Mutations in an antibody Fv directed at a bacterial DUF2442 domain-containing protein

The binder covered a surface of the DUF2442 domain-containing protein where strands bearing hydrophobic and charged side chains adjoined a short helix and a proline-rich stretch of loop. All structures and binding outcomes here came from a predictive model, not from measurement.

Target sequence: MNPYVMQVRPLPDHLLEIVFDNGEVRVFDVKPFLDRGDFSRLKRDDVWRTVRVVAGSVEWDGGLDLSYDTLYLLGVPLPQMGFHPLPEPDDHPSPGVAEPSPGYGGKARPD

Starting Fv: VH: EVQLVESGGGLVKPGGSLKLSCTASGFTFSNYGMSWVRQTPEKRLEWVAFINNNGSEKYYPDTVKGRFTISRDNAENTLYLQMSSLKSEDTAIYYCARGRRGLFKYWGLGTTLTVSS VL: DIQMTQSPSSLSASLGGRVTITCKASQDVKWFVAWYQHKPGKGPRLLIHYASVREPGIPSRFSGSGSGRDYSFSISNLEPEDVATYYCLQFGSLSSFGAGTKLELK

Binder residues are marked heavy or light and numbered sequentially along each chain, not by an antibody scheme. Each mutant was made from the running best, initially the starting Fv, and compared with it.

Heavy G102L/light F32Y/light G92L sharply decreased predicted affinity. Light F32 had rested against target V27, V76, L78 and P79, while heavy G102 grazed target M81 and G82, and light G92 grazed target P79. The mutant could not be placed reliably, perhaps because leucines crowded the glycine sites or a hydroxyl entered a nonpolar patch.

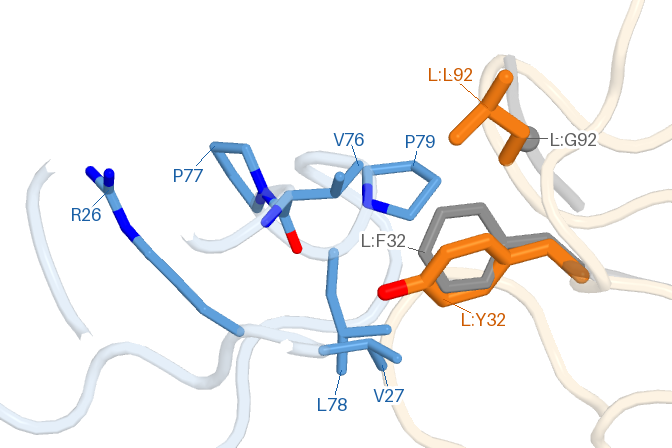
Light F32Y and G92L overlaid on the earlier pose near target V27, V76, L78 and P79, with old side chains gray, new ones orange and target residues blue. Each close-up shows one of several predicted models, with close polar atoms joined by dashes; the text counts only contacts that most of the models share.

Light V53E increased predicted affinity and became the running best. In CDR-L2, the valine had contacted target L11 and P12. The glutamate kept P12 and formed a salt bridge with target R9, a charge pairing that probably explained the gain. Elsewhere, light F91 reached target L78, while target R9 lost its hydrogen bond to light H49 and lay near the like-charged heavy R100.

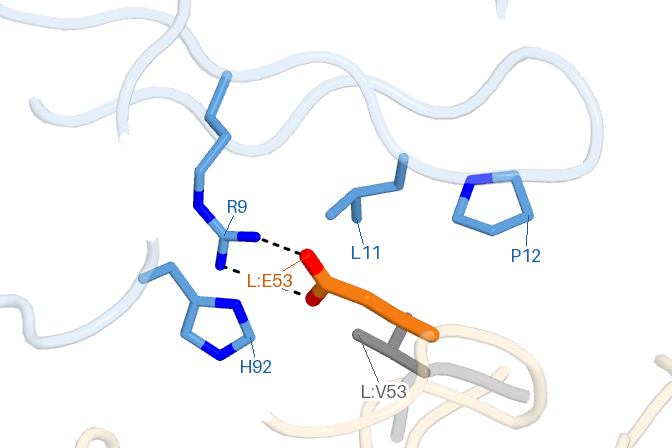
Light V53E with target R9, L11 and P12.

Heavy Y59V/heavy K105T/light P56N left predicted affinity essentially unchanged and was not retained. Heavy position 59 lost target M81, heavy K105 and R100 lost their salt bridges to target D91, and light N56 only brushed target H92, where the proline had sat. These contacts appeared dispensable in this background.

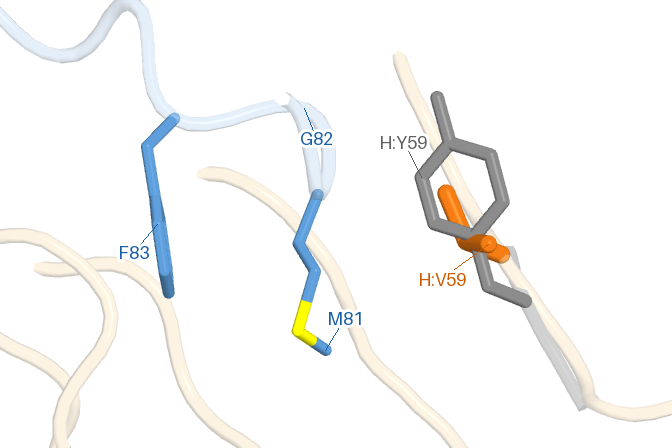
Heavy Y59V with target M81, G82 and F83.

Heavy F50Y/heavy R101N/light S52W was far inferior by the score. No dependable binding mode emerged. Heavy F50 had lain against target M81, and light S52 at the edge of target P12. Asparagine could not reproduce the salt bridge from heavy R101, in CDR-H3, to target E17, a plausible but unisolated cause.

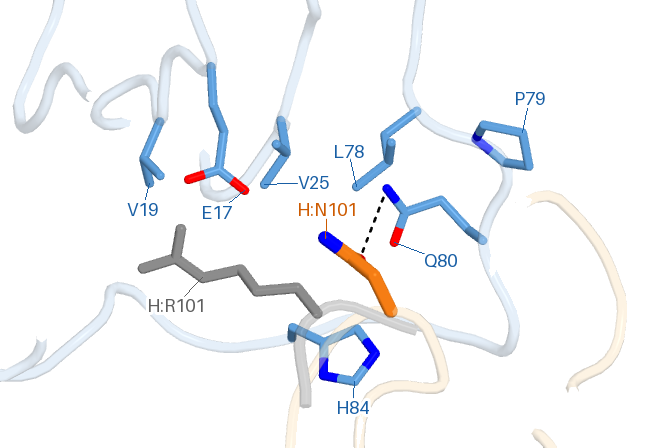
Heavy R101N with target E17, V25, L78 and H84.

Heavy Y32H/heavy Y59L/light R54Q was computed to be strongly unfavorable. The tyrosines had contacted target E88 and P89 (heavy Y32) and M81 (heavy Y59), while light R54 skimmed target H92. Smaller side chains may have covered the target less well, but the uncertain complex could not confirm this.

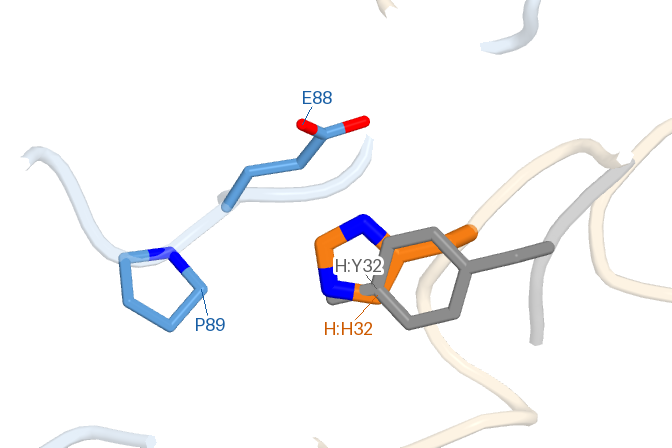
Heavy Y32H with target E88 and P89.

With heavy Y32D/heavy F50Y/light R54F, predicted affinity decreased steeply, and the model settled on no clear arrangement. Aspartate removed the CDR-H1 ring from target E88 and P89 and may have repelled the glutamate. The changes beside target M81 and H92 could also have contributed.

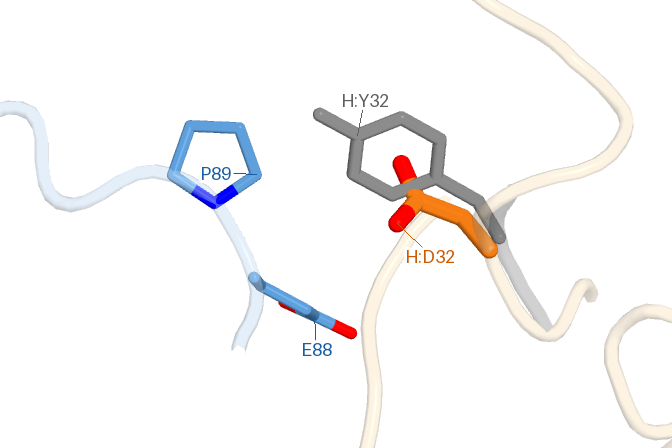
Heavy Y32D overlaid on the earlier pose near target E88 and P89.

Heavy F50W/heavy R101E/light L94I scored as markedly inferior, without a trustworthy placement. Heavy F50 and light L94 had both touched target M81, and their replacements remained hydrophobic. The charge reversal at heavy R101 was the likelier problem, since it would set an acid against its former partner, target E17.

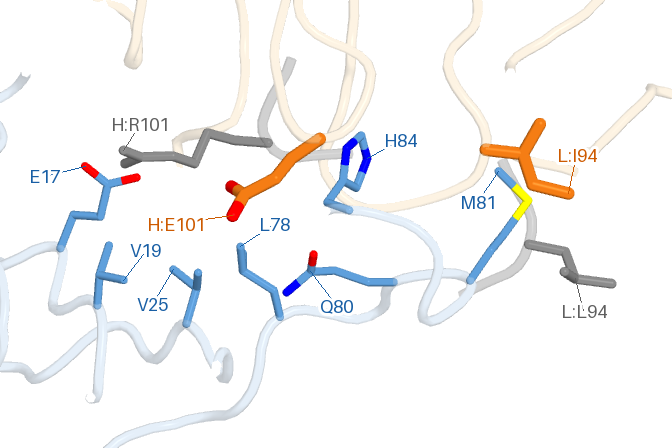
Heavy R101E and light L94I with target E17, L78 and M81.

Heavy Y106F/light F32I/light S95T decreased predicted affinity. Light I32 held only target L78, giving up V27, V76 and P79, which suggested that a broad ring suited this patch better than a branched chain. Heavy F106 still touched target D91 but lacked the hydroxyl to hydrogen-bond with it, and heavy R100 lost its salt bridge there. Light T95 lost a marginal contact with target M81.

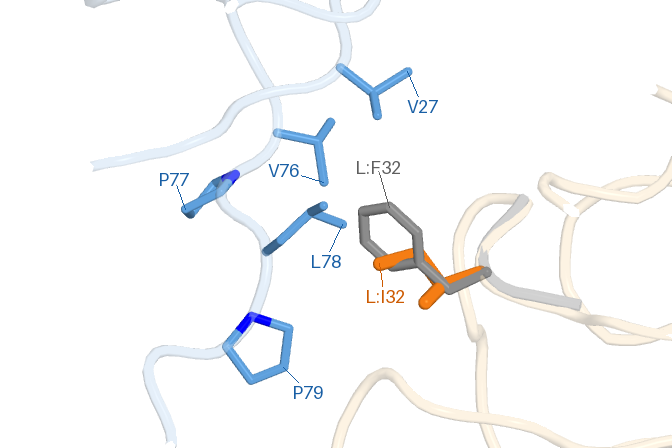
Light F32I with target V27, V76, L78 and P79.

Light E53D/light F91S/light S95Q was computed to be highly unfavorable, and its position on the target was unresolved. The shorter aspartate may have fallen short of target R9, and serine removed the ring that had met target L78. Light S95 had made only slight contact with target M81.

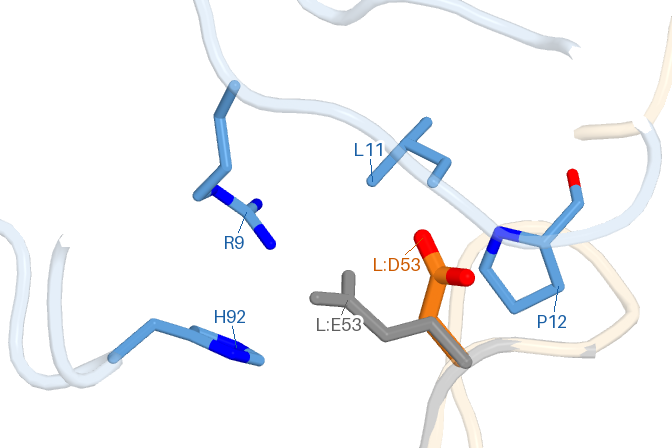
Light E53D overlaid on the earlier pose near target R9, L11 and P12.

Heavy G33N alone caused a large decrease in predicted affinity. This CDR-H1 glycine had no consistent target contact, and the mutant yielded no reliable complex, so the contacts offered no explanation.

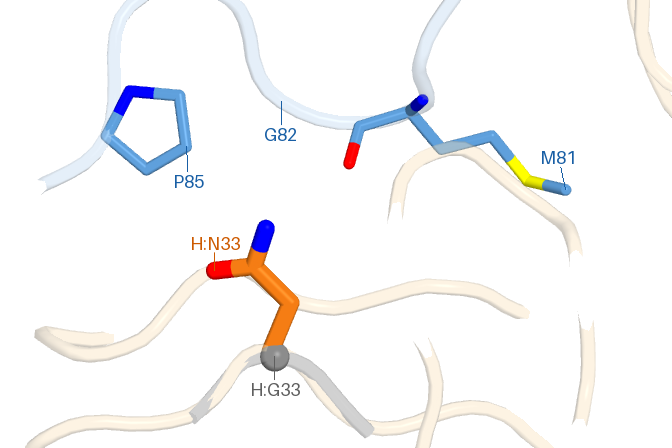
Heavy G33N overlaid on the earlier pose near target M81, G82 and P85.

Light G92A was likewise far inferior by the score. The CDR-L3 glycine had only grazed target P79, yet adding a methyl group left the binding mode undefined. The site may have lacked room, or required a backbone conformation that favored glycine.

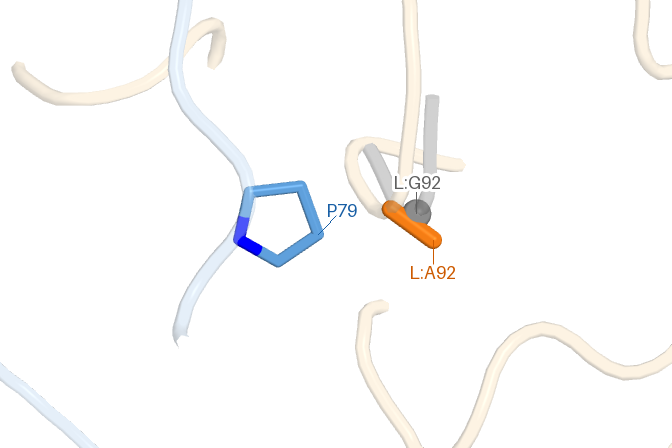
Light G92A overlaid on the earlier pose near target P79.

Heavy G33N/heavy R100W/light S52A increased predicted affinity, and all three mutations were carried forward. Heavy R100 had formed salt bridges with target D90 and D91 and a backbone hydrogen bond with target E88, but sat near the positive target R9. Tryptophan gave up these bonds, removed that likely repulsion and lay against target H92. Light A52 met target P12 more fully than serine had, and heavy N33 brushed target M81 and H84. Since heavy G33N alone had been unfavorable, its effect apparently depended on the accompanying mutations.

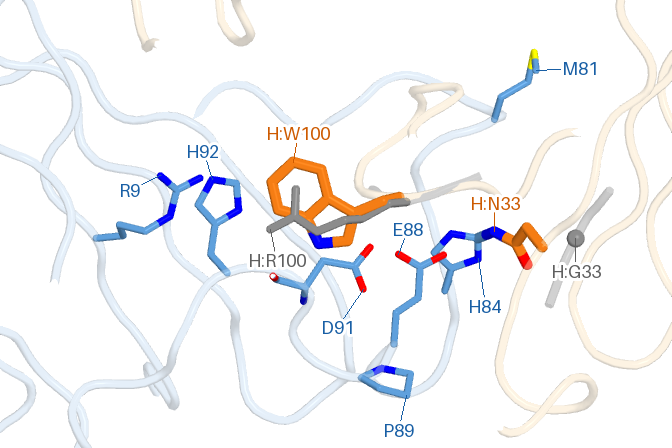
Heavy R100W and G33N with target R9, M81, H84 and H92.

For heavy E57Q/light W31F/light G92N, predicted affinity decreased greatly. In CDR-L1, light W31 had spanned target L15, V27, D29 and V76, whereas phenylalanine kept only L15. Heavy position 57 stayed out of contact, and heavy F104 lost target M81. Light N92 still only grazed target P79, although the earlier alanine result made the loss of this glycine suspect.

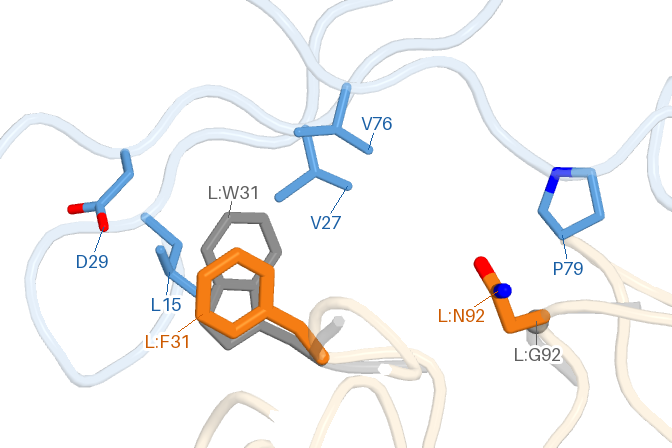
Light W31F and G92N with target L15, V27, V76 and P79.

Heavy F50W/light W31F/light A51I was superior by the score and became the running best. Heavy W50 kept target M81 under a larger ring, light F31 now held target L15, V27 and V76 but not D29, and light I51 made no lasting contact. Heavy N33 gained a hydrogen bond to the backbone of target F83 and, with heavy N53, reached target P85, while light F32 lost target P79. Better seating against the target loop may have driven the gain, though no mutation was isolated. Heavy F50W and light W31F, both seen earlier in inferior mutants, were thus tolerated in this combination.

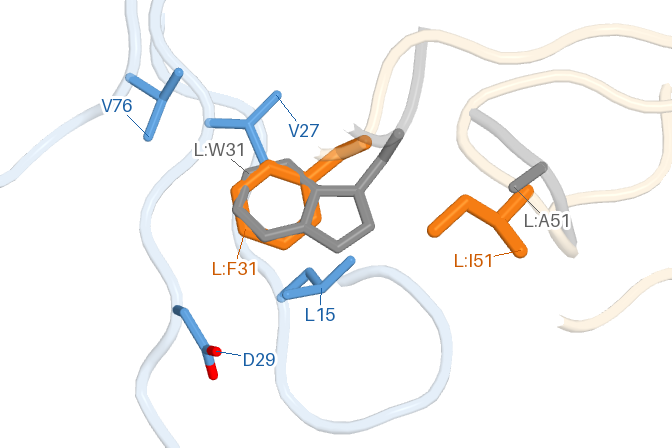
Light W31F and A51I with target L15, V27, D29 and V76.

Heavy R98Y was computed to be unfavorable. The CDR-H3 arginine had formed a salt bridge with target D91, whereas tyrosine lay against and hydrogen-bonded with target H92. The binder shifted, bringing heavy F27 to target H92 and heavy T28 to target D91, but losing contact with target P85 and the backbone hydrogen bond from heavy G102 to target M81. The salt bridge may have helped hold the binder in register.

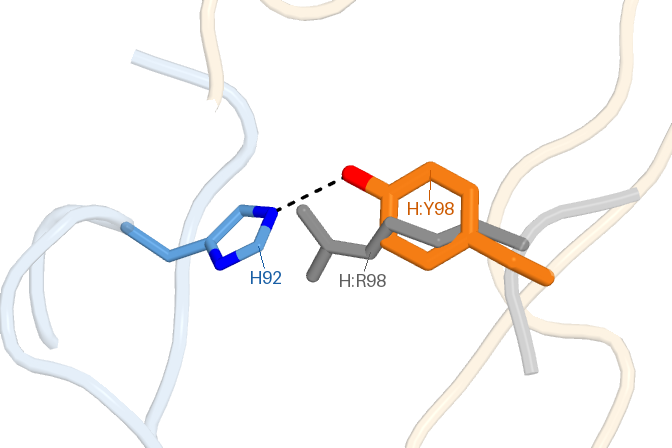
Heavy R98Y with target H92, the old binder overlaid on the new pose.

Heavy R98T/heavy K105L/light Y50F was much inferior by the score, with no convincing complex. It removed the groups that had made a salt bridge to target D91 and hydrogen bonds to target H92 and E17, respectively. Their combined loss was a plausible cause, even though light F50 kept a ring suited to target L11 and V27.

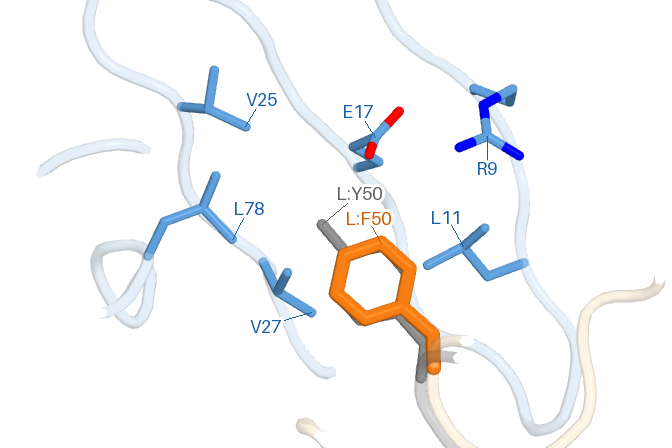
Light Y50F with target L11, E17 and V27.

Heavy N54D made no appreciable difference to predicted affinity and was not kept. Neither side chain at this CDR-H2 position engaged the target consistently, which fitted the neutral result.

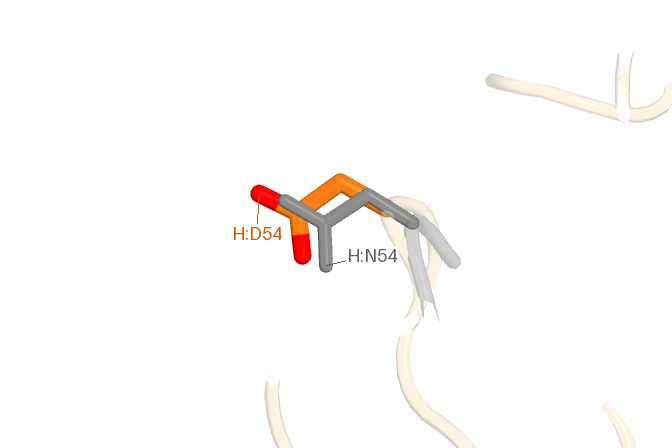
Heavy N54D, with no target residue close enough to be drawn.

The overall best design carried heavy G33N/F50W/R100W and light W31F/A51I/S52A/V53E. It was far superior to the starting Fv by the score, and its interface was modelled with confidence.

Final Fv: VH: EVQLVESGGGLVKPGGSLKLSCTASGFTFSNYNMSWVRQTPEKRLEWVAWINNNGSEKYYPDTVKGRFTISRDNAENTLYLQMSSLKSEDTAIYYCARGWRGLFKYWGLGTTLTVSS VL: DIQMTQSPSSLSASLGGRVTITCKASQDVKFFVAWYQHKPGKGPRLLIHYIAEREPGIPSRFSGSGSGRDYSFSISNLEPEDVATYYCLQFGSLSSFGAGTKLELK

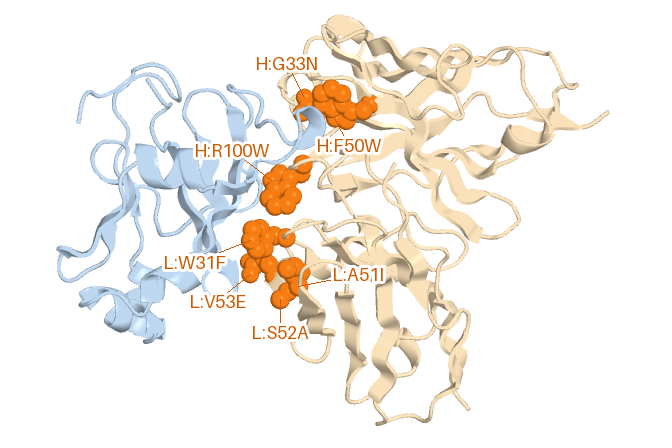
The final complex, with the target pale blue, the binder pale orange and side chains that differ from the start as orange spheres.

Overall, the predictions favored aromatic rings at light positions 31 and 32 over target L15, V27, V76 and L78, and hydrophobic enclosure of target M81 by heavy W47, heavy W50 and light L94. They favored complementary charges: glutamate at light 53 for target R9, and arginines at heavy 98 and 101 for target D91 and E17. The best design also placed tyrosines at light 50 and heavy 32 against target E17 and E88, and tryptophan at heavy 100 against target R9 and H92. Asparagine at heavy 33 bonded to the target F83 backbone, but was accepted only alongside other mutations.

Single mutants gave the firmest support for gaining light E53 and keeping heavy R98 and light G92. Combined mutants argued more tentatively against removing the positive charge facing target E17, placing an acid beside target E88, or replacing the aromatic rings at light 32 and heavy 32 with smaller side chains.